Student: The target is a lysozyme inhibitor LprI family protein from Enterobacteriaceae: MKLNSCAVIFLAFLLPTKVWAELSQGSESDMCYQQNNDDYHRAHKCLTQKKNQIFTQYKMIVGDVNTRILKNYDGPVFKSEHPDLTVGTVYSKYFLESQKDWEKYREKICLGVASEIGEDTYDYQPAIDQCEINLTKRHIDEIKIMGVLSVQ

The starting binder is: EEPIPLFSIRLDGRRYRLFRQGDDLYLIEVGSDEPVRVEDARELLALSPASVSAPARAFLRQFLRSQ

Folding the sequences together gives this model.
Amino acid sequence: MKLNSCAVIFLAFLLPTKVWAELSQGSESDMCYQQNNDDYHRAHKCLTQKKNQIFTQYKMIVGDVNTRILKNYDGPVFKSEHPDLTVGTVYSKYFLESQKDWEKYREKICLGVASEIGEDTYDYQPAIDQCEINLTKRHIDEIKIMGVLSVQ
Amino acid sequence: EEPIPLFSIRLDGRRYRLFRQGDDLYLIEVGSDEPVRVEDARELLALSPASVSAPARAFLRQFLRSQ
Repeated sequence: MKLNSCAVIFLAFLLPTKVWAELSQGSESDMCYQQNNDDYHRAHKCLTQKKNQIFTQYKMIVGDVNTRILKNYDGPVFKSEHPDLTVGTVYSKYFLESQKDWEKYREKICLGVASEIGEDTYDYQPAIDQCEINLTKRHIDEIKIMGVLSVQ
Repeated sequence: EEPIPLFSIRLDGRRYRLFRQGDDLYLIEVGSDEPVRVEDARELLALSPASVSAPARAFLRQFLRSQ
């Protein structure tokens, strides 16, 4: 039988193991535009509301993690000249600064993702919004993996 | 006085704007000033999500319903 090489290559291209979606694609945009297919402004408002829900969830998780950092690391910093500093206060400072930096990273990446889309199109802002949703969902998962003991 | 709604189409490495004028759909390649009439909007709906975004798909479905 001689269908091995060509069939395997062709079959591999046809077998979806994971859909490699662009950062600008996602179920939130799909649902909002399907549910509001007669009103592009209402569809975009739907998408913005979903983005705001994810952003709120992210902010809540950052606050919860920060609280746990301050509570669980109340020991002194090794050889610090600042007797009021704990590991938790230092960790909290860098954790919160890191989240501010990540939010800037998210903004810049999503502008880059949207750069091939005309700024004058109705696709432009939705692409940015969906990209920010996608990155924020992944980042929430990353925070949970980093040893946050109970996060929901 | 809102501008004509424009949507993005990506096909074969080229970028187009999709818009409606009257009862017809047009594609104009980015950087061109010569629009081309779309003969069958269903062919655009058959393209992948990488080629036709969710907003553009909604626009195409609305156009087809108006026919």

Tutor: All structures here, and all gains or losses in binding, are computed rather than measured.

Student: Binder S8 contacts target D123, S53 hydrogen-bonds to it, A50 grazes target E22 and Q25, and R61 grazes Y33 and Q34. How does S8W+A50R+S53K+R61I change affinity?

Tutor: It probably raises it, and this becomes the working design. W8 keeps the backbone bond to D123, adds one to target E116's backbone, and lies against E116, I117 and T121. R50 and K53 form salt bridges with E22, while I61 makes no lasting contact. Extra burial and charge pairing plausibly help, though no change is isolated.

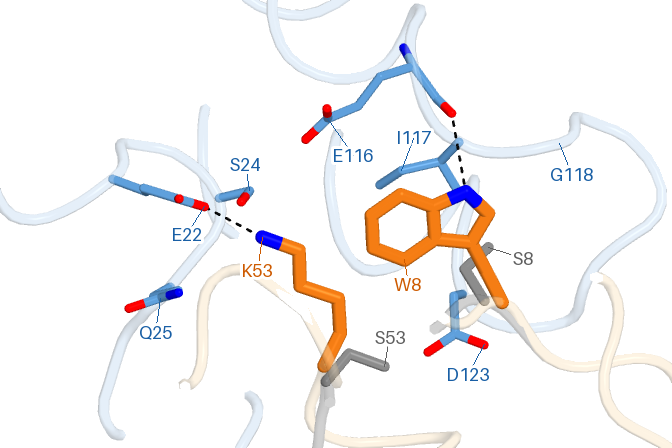
S8W and S53K near target E22, E116, I117 and D123, with old side chains gray, new ones orange and target residues blue. Only one of the repeated predictions is pictured each time, with dashes for its possible hydrogen bonds; a bond that most other predictions lack is treated as absent in the text.

Student: Binder R15 touches target E116, R17 pairs with D120, P55 nestles against Y33, Y122, D123 and P126, and A56's backbone bonds to D123. Does R15F+R17L+P55E+A56K favour binding?

Tutor: It is predicted to disfavour it strongly, with no reliable placement. Losing a salt bridge or putting glutamate beside D123 could be responsible.

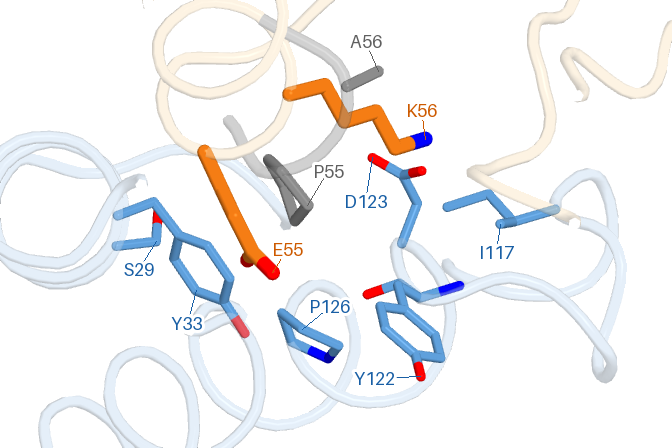
P55E and A56K laid onto the earlier pose, near target Y33, Y122 and D123.

Student: Binder R10 forms a salt bridge with target E116. Would R10S hurt?

Tutor: No, likely no real effect, so R10 stays. Serine loses the contact while binder K53 settles against target I117. That bridge seems dispensable.

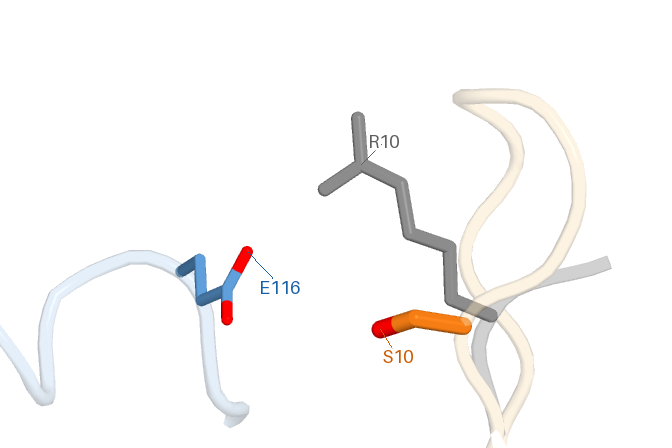
R10S beside target E116.

Student: Binder R17 and R50 pair with target D120 and E22, A58 touches Y33 and N37, and F59 touches Y40. Would you expect R17W+R50A+A58P+F59N to help?

Tutor: No, it should hinder engagement severely. No dependable pose emerges. Salt bridges and aromatic packing may go together, and proline could distort the binder's second helix.

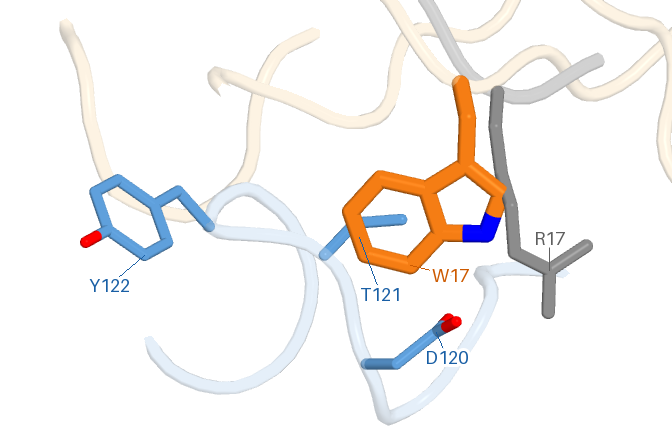
R17W laid onto the earlier pose, near target D120, T121 and Y122.

Student: F7, on the binder's first strand, rests against target Y40 and Y122. What does F7H do to affinity?

Tutor: It probably lowers it. Histidine touches and hydrogen-bonds to target Y40 and D123, but both it and binder P55 lose Y122. Polar bonds seem a poor trade for that packing.

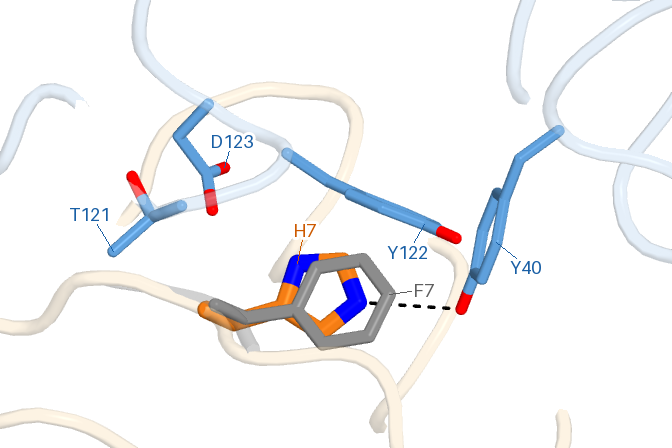
F7H among target Y40, Y122 and D123.

Student: Binder A58 sits against target Y33 and N37. Does A58K favour or disfavour binding?

Tutor: It is predicted to disfavour it heavily, leaving the pose uncertain. There is probably too little room for lysine where the helices meet.

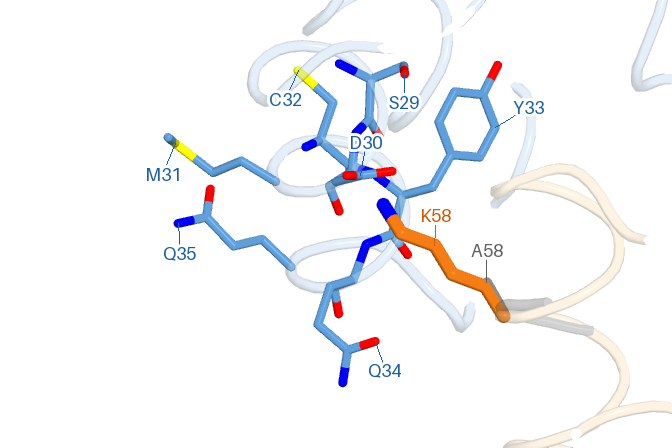
A58K laid onto the earlier pose, near target D30, Y33 and Q34.

Student: Would F7Y+R15K+R50T+A56H hurt? Those binder positions meet target Y40 and Y122, E116, E22, and D123, respectively.

Tutor: Yes, it's predicted to hurt badly, and no convincing complex forms. The added hydroxyl or histidine might crowd the interface, but the effects can't be separated.

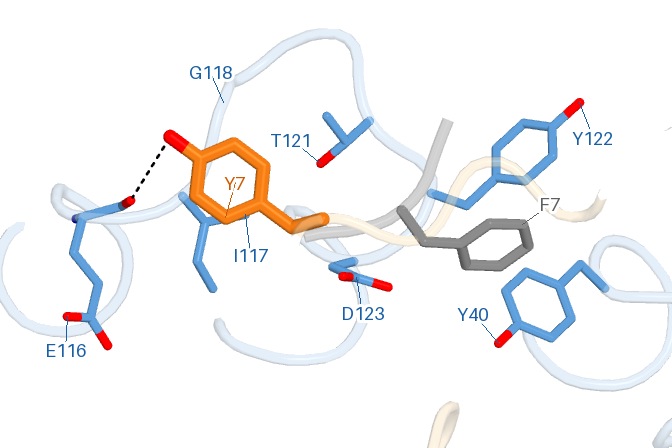
F7Y near target Y40, Y122 and D123.

Student: Binder P5 and F7 touch target Y122, L6 bonds backbone to backbone with it and touches T121, and R15 meets E116. Should P5Y+L6Y+F7L+R15E help?

Tutor: No, it should greatly hinder engagement. Y5 still reaches Y122, but the backbone bond disappears, L7 loses contact and E15 only skims E116. Binder R50 and K53 replace R10 as E116's partners, suggesting a shift as the strand loses its grip.

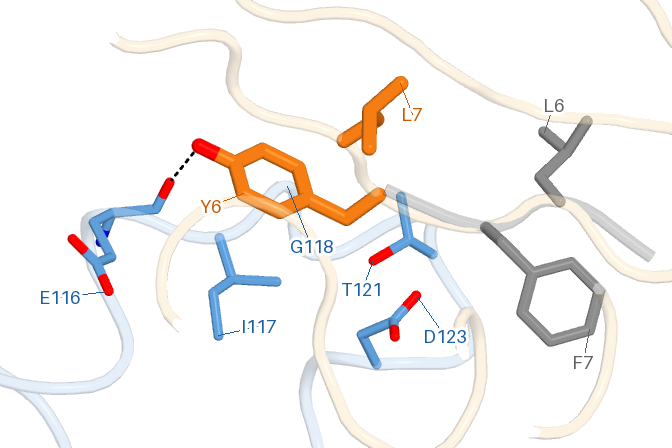
L6Y and F7L, with the old binder laid onto the new pose, near target T121 and D123.

Student: F59, in the binder's second helix, leans on target Y40. How does F59M affect affinity?

Tutor: It probably lowers it sharply, with no trustworthy pose. Methionine is hydrophobic, but the flat ring may be needed against Y40 or within the binder's own core.

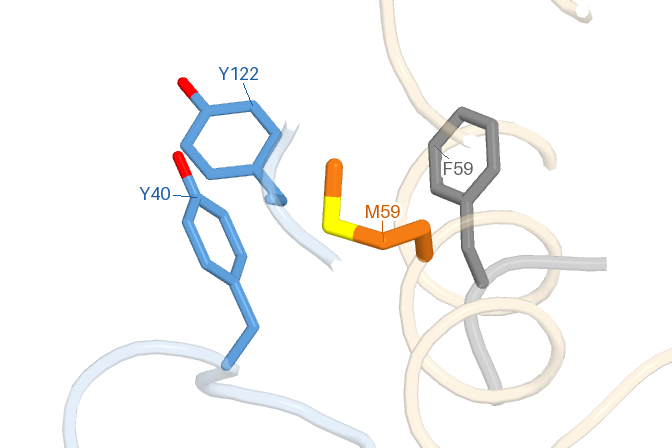
F59M near target Y40 and Y122.

Student: Binder L6 holds target T121 and Y122, and R50 pairs with E22, while R14 and R37 make no lasting contact. Does L6Y+R14H+R37P+R50P favour binding?

Tutor: The prediction disfavours it. Y6 keeps leucine's contacts, H14 and P37 stay clear, and P50 touches E22 without a salt bridge. Lost positive charge or strain from the prolines could explain it.

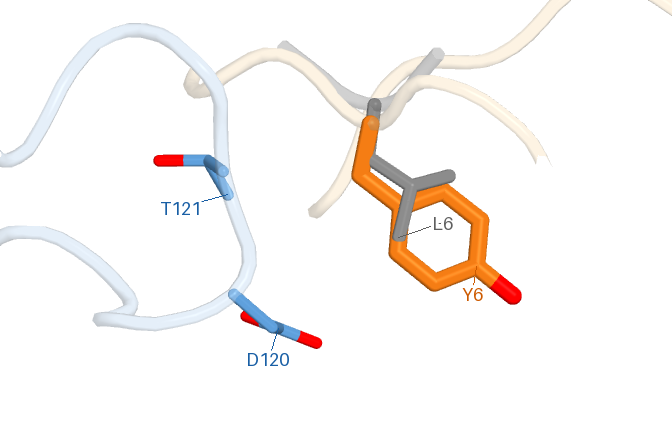
L6Y near target D120 and T121.

Student: Would F7D hurt, at the binder position against target Y40 and Y122?

Tutor: Yes, it's predicted to hurt greatly, with no settled placement. Aspartate removes the ring and probably puts negative charge near target D123.

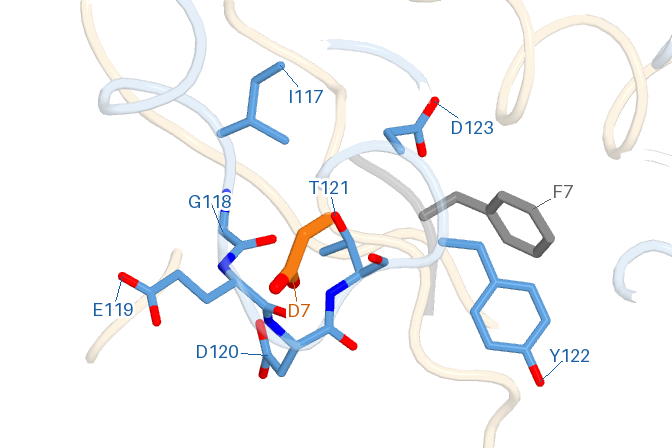
F7D laid onto the earlier pose, near target T121, Y122 and D123.

Student: Would you expect F59L to help where the binder meets target Y40?

Tutor: No, it should hinder engagement severely, and the pose is unreliable. Like methionine, leucine suggests that hydrophobicity alone can't replace this ring.

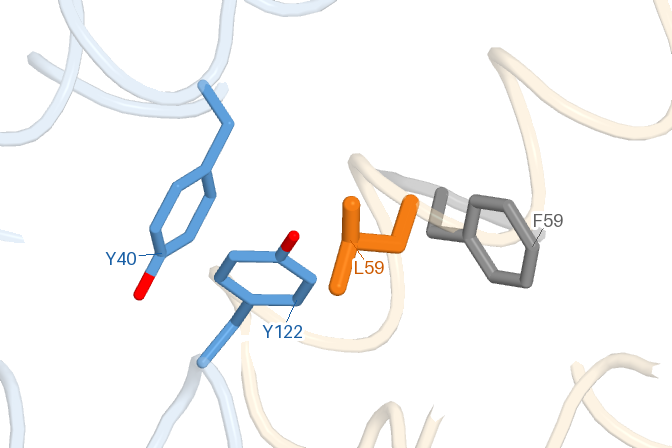
F59L near target Y40 and Y122.

Student: R50, in a binder loop, forms a salt bridge with target E22. How does R50K change affinity?

Tutor: It probably leaves it about unchanged, so R50 stays. Lysine touches E22 without the bridge, so nearby positive charge may be enough.

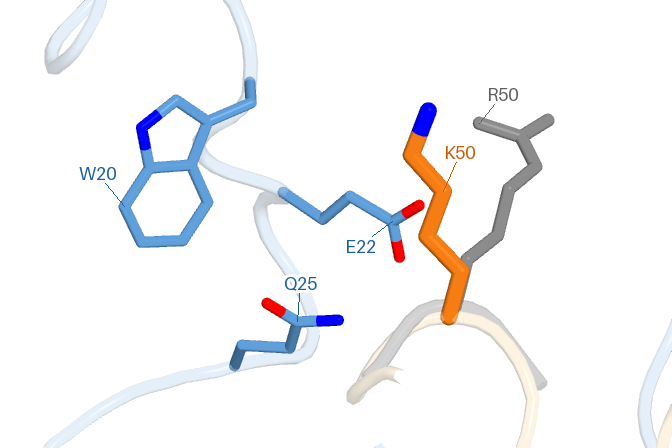
R50K near target E22 and Q25.

Student: Binder F7 meets target Y40 and Y122, R17 and R50 pair with D120 and E22, and Q62 grazes N37. Does F7N+R17I+R50Q+Q62E favour binding?

Tutor: It is predicted to disfavour it strongly, with no credible pose. Losing the ring may suffice, and the binder also grows more negative against an acidic surface.

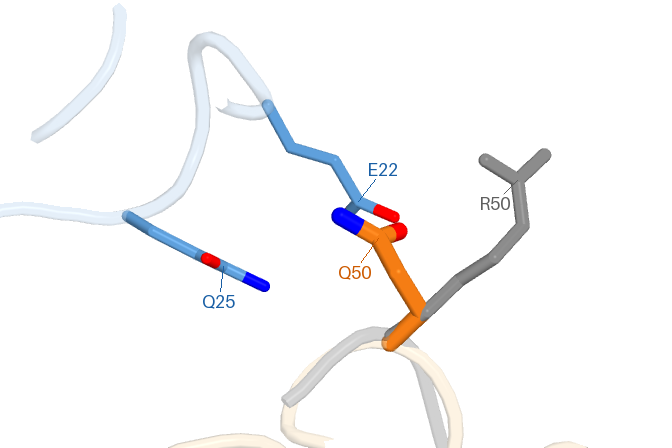
R50Q laid onto the earlier pose, near target E22 and Q25.

Student: Binder W8 covers target E116, I117, T121 and D123, R50 pairs with E22, P55 nestles by Y33 and Y122, and V52 has no lasting contact. Would W8S+R50S+V52I+P55A hurt?

Tutor: Yes, it's predicted to hurt a lot, leaving the placement in doubt. Shrinking W8 and P55 probably strips away much packing, though neither is tested alone.

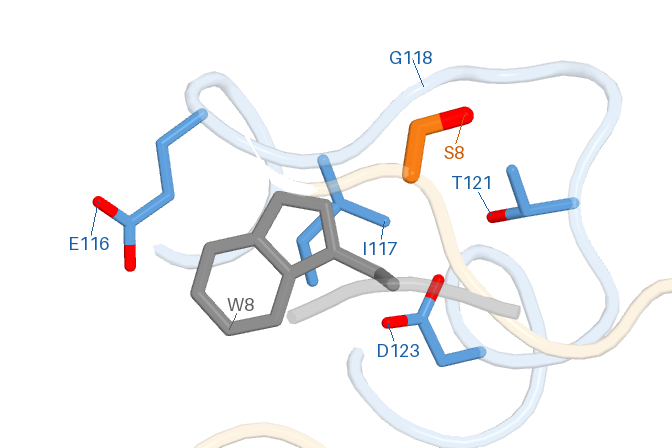
W8S near target E116, I117, T121 and D123.

Student: K53, in a binder loop, pairs with target E22. Would you expect K53R to help?

Tutor: Yes, it should help, and it becomes the working design. Arginine gives up E22 to hydrogen-bond with target S24 and lie against I117. Binder W8 gains target G118 but loses its bond to E116's backbone, and binder A54 leaves target S29. Arginine's longer, broader side chain may span these target loops better.

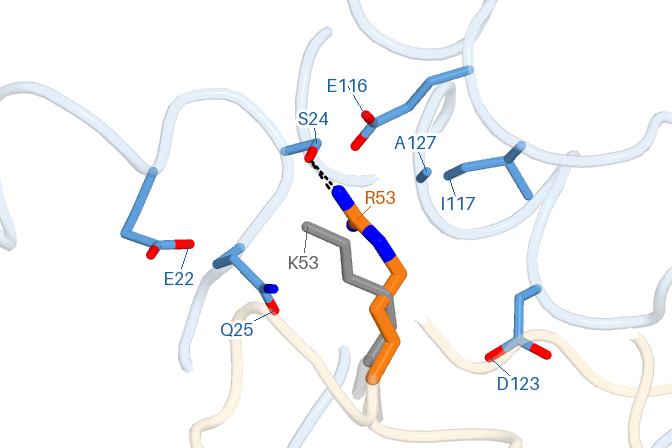
K53R near target E22, S24 and I117.

Student: Which design is best overall?

Tutor: The one carrying S8W+A50R+S53R+R61I, predicted to bind far better than the start, with a confidently modelled interface: EEPIPLFWIRLDGRRYRLFRQGDDLYLIEVGSDEPVRVEDARELLALSPRSVRAPARAFLIQFLRSQ

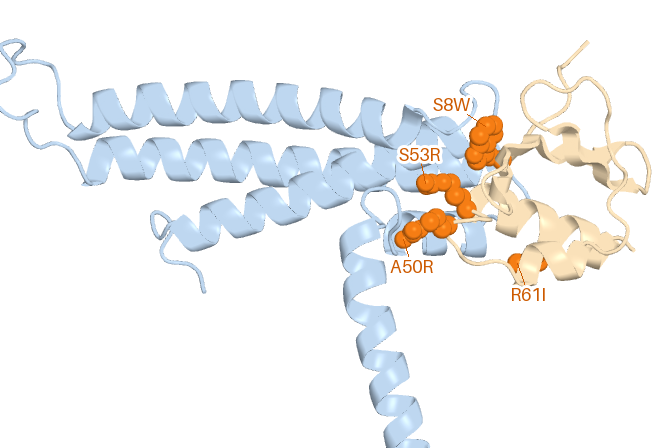
The final complex, with the target pale blue, the binder pale orange and side chains that differ from the start as orange spheres.

Student: What does this target want from a binder?

Tutor: The predictions favour a strand whose backbone bonds to target Y122 and D123 through binder positions 6 and 8, beside a helix resting on target Y33. Single changes support phenylalanine at binder 7, against target Y40 and Y122, phenylalanine at 59, although its Y40 contact fades in the final model, a small residue at 58, and arginine over lysine at 53. Binder W8, P55 and the R17 bridge to target D120 look valuable, but were only changed in groups. Binder 50 seems content with either arginine or lysine near target E22, and R10 appears optional. Avoid polar or acidic residues at 7, aliphatic replacements at 59, bulk at 58 and, more tentatively, extra negative charge facing this acidic surface.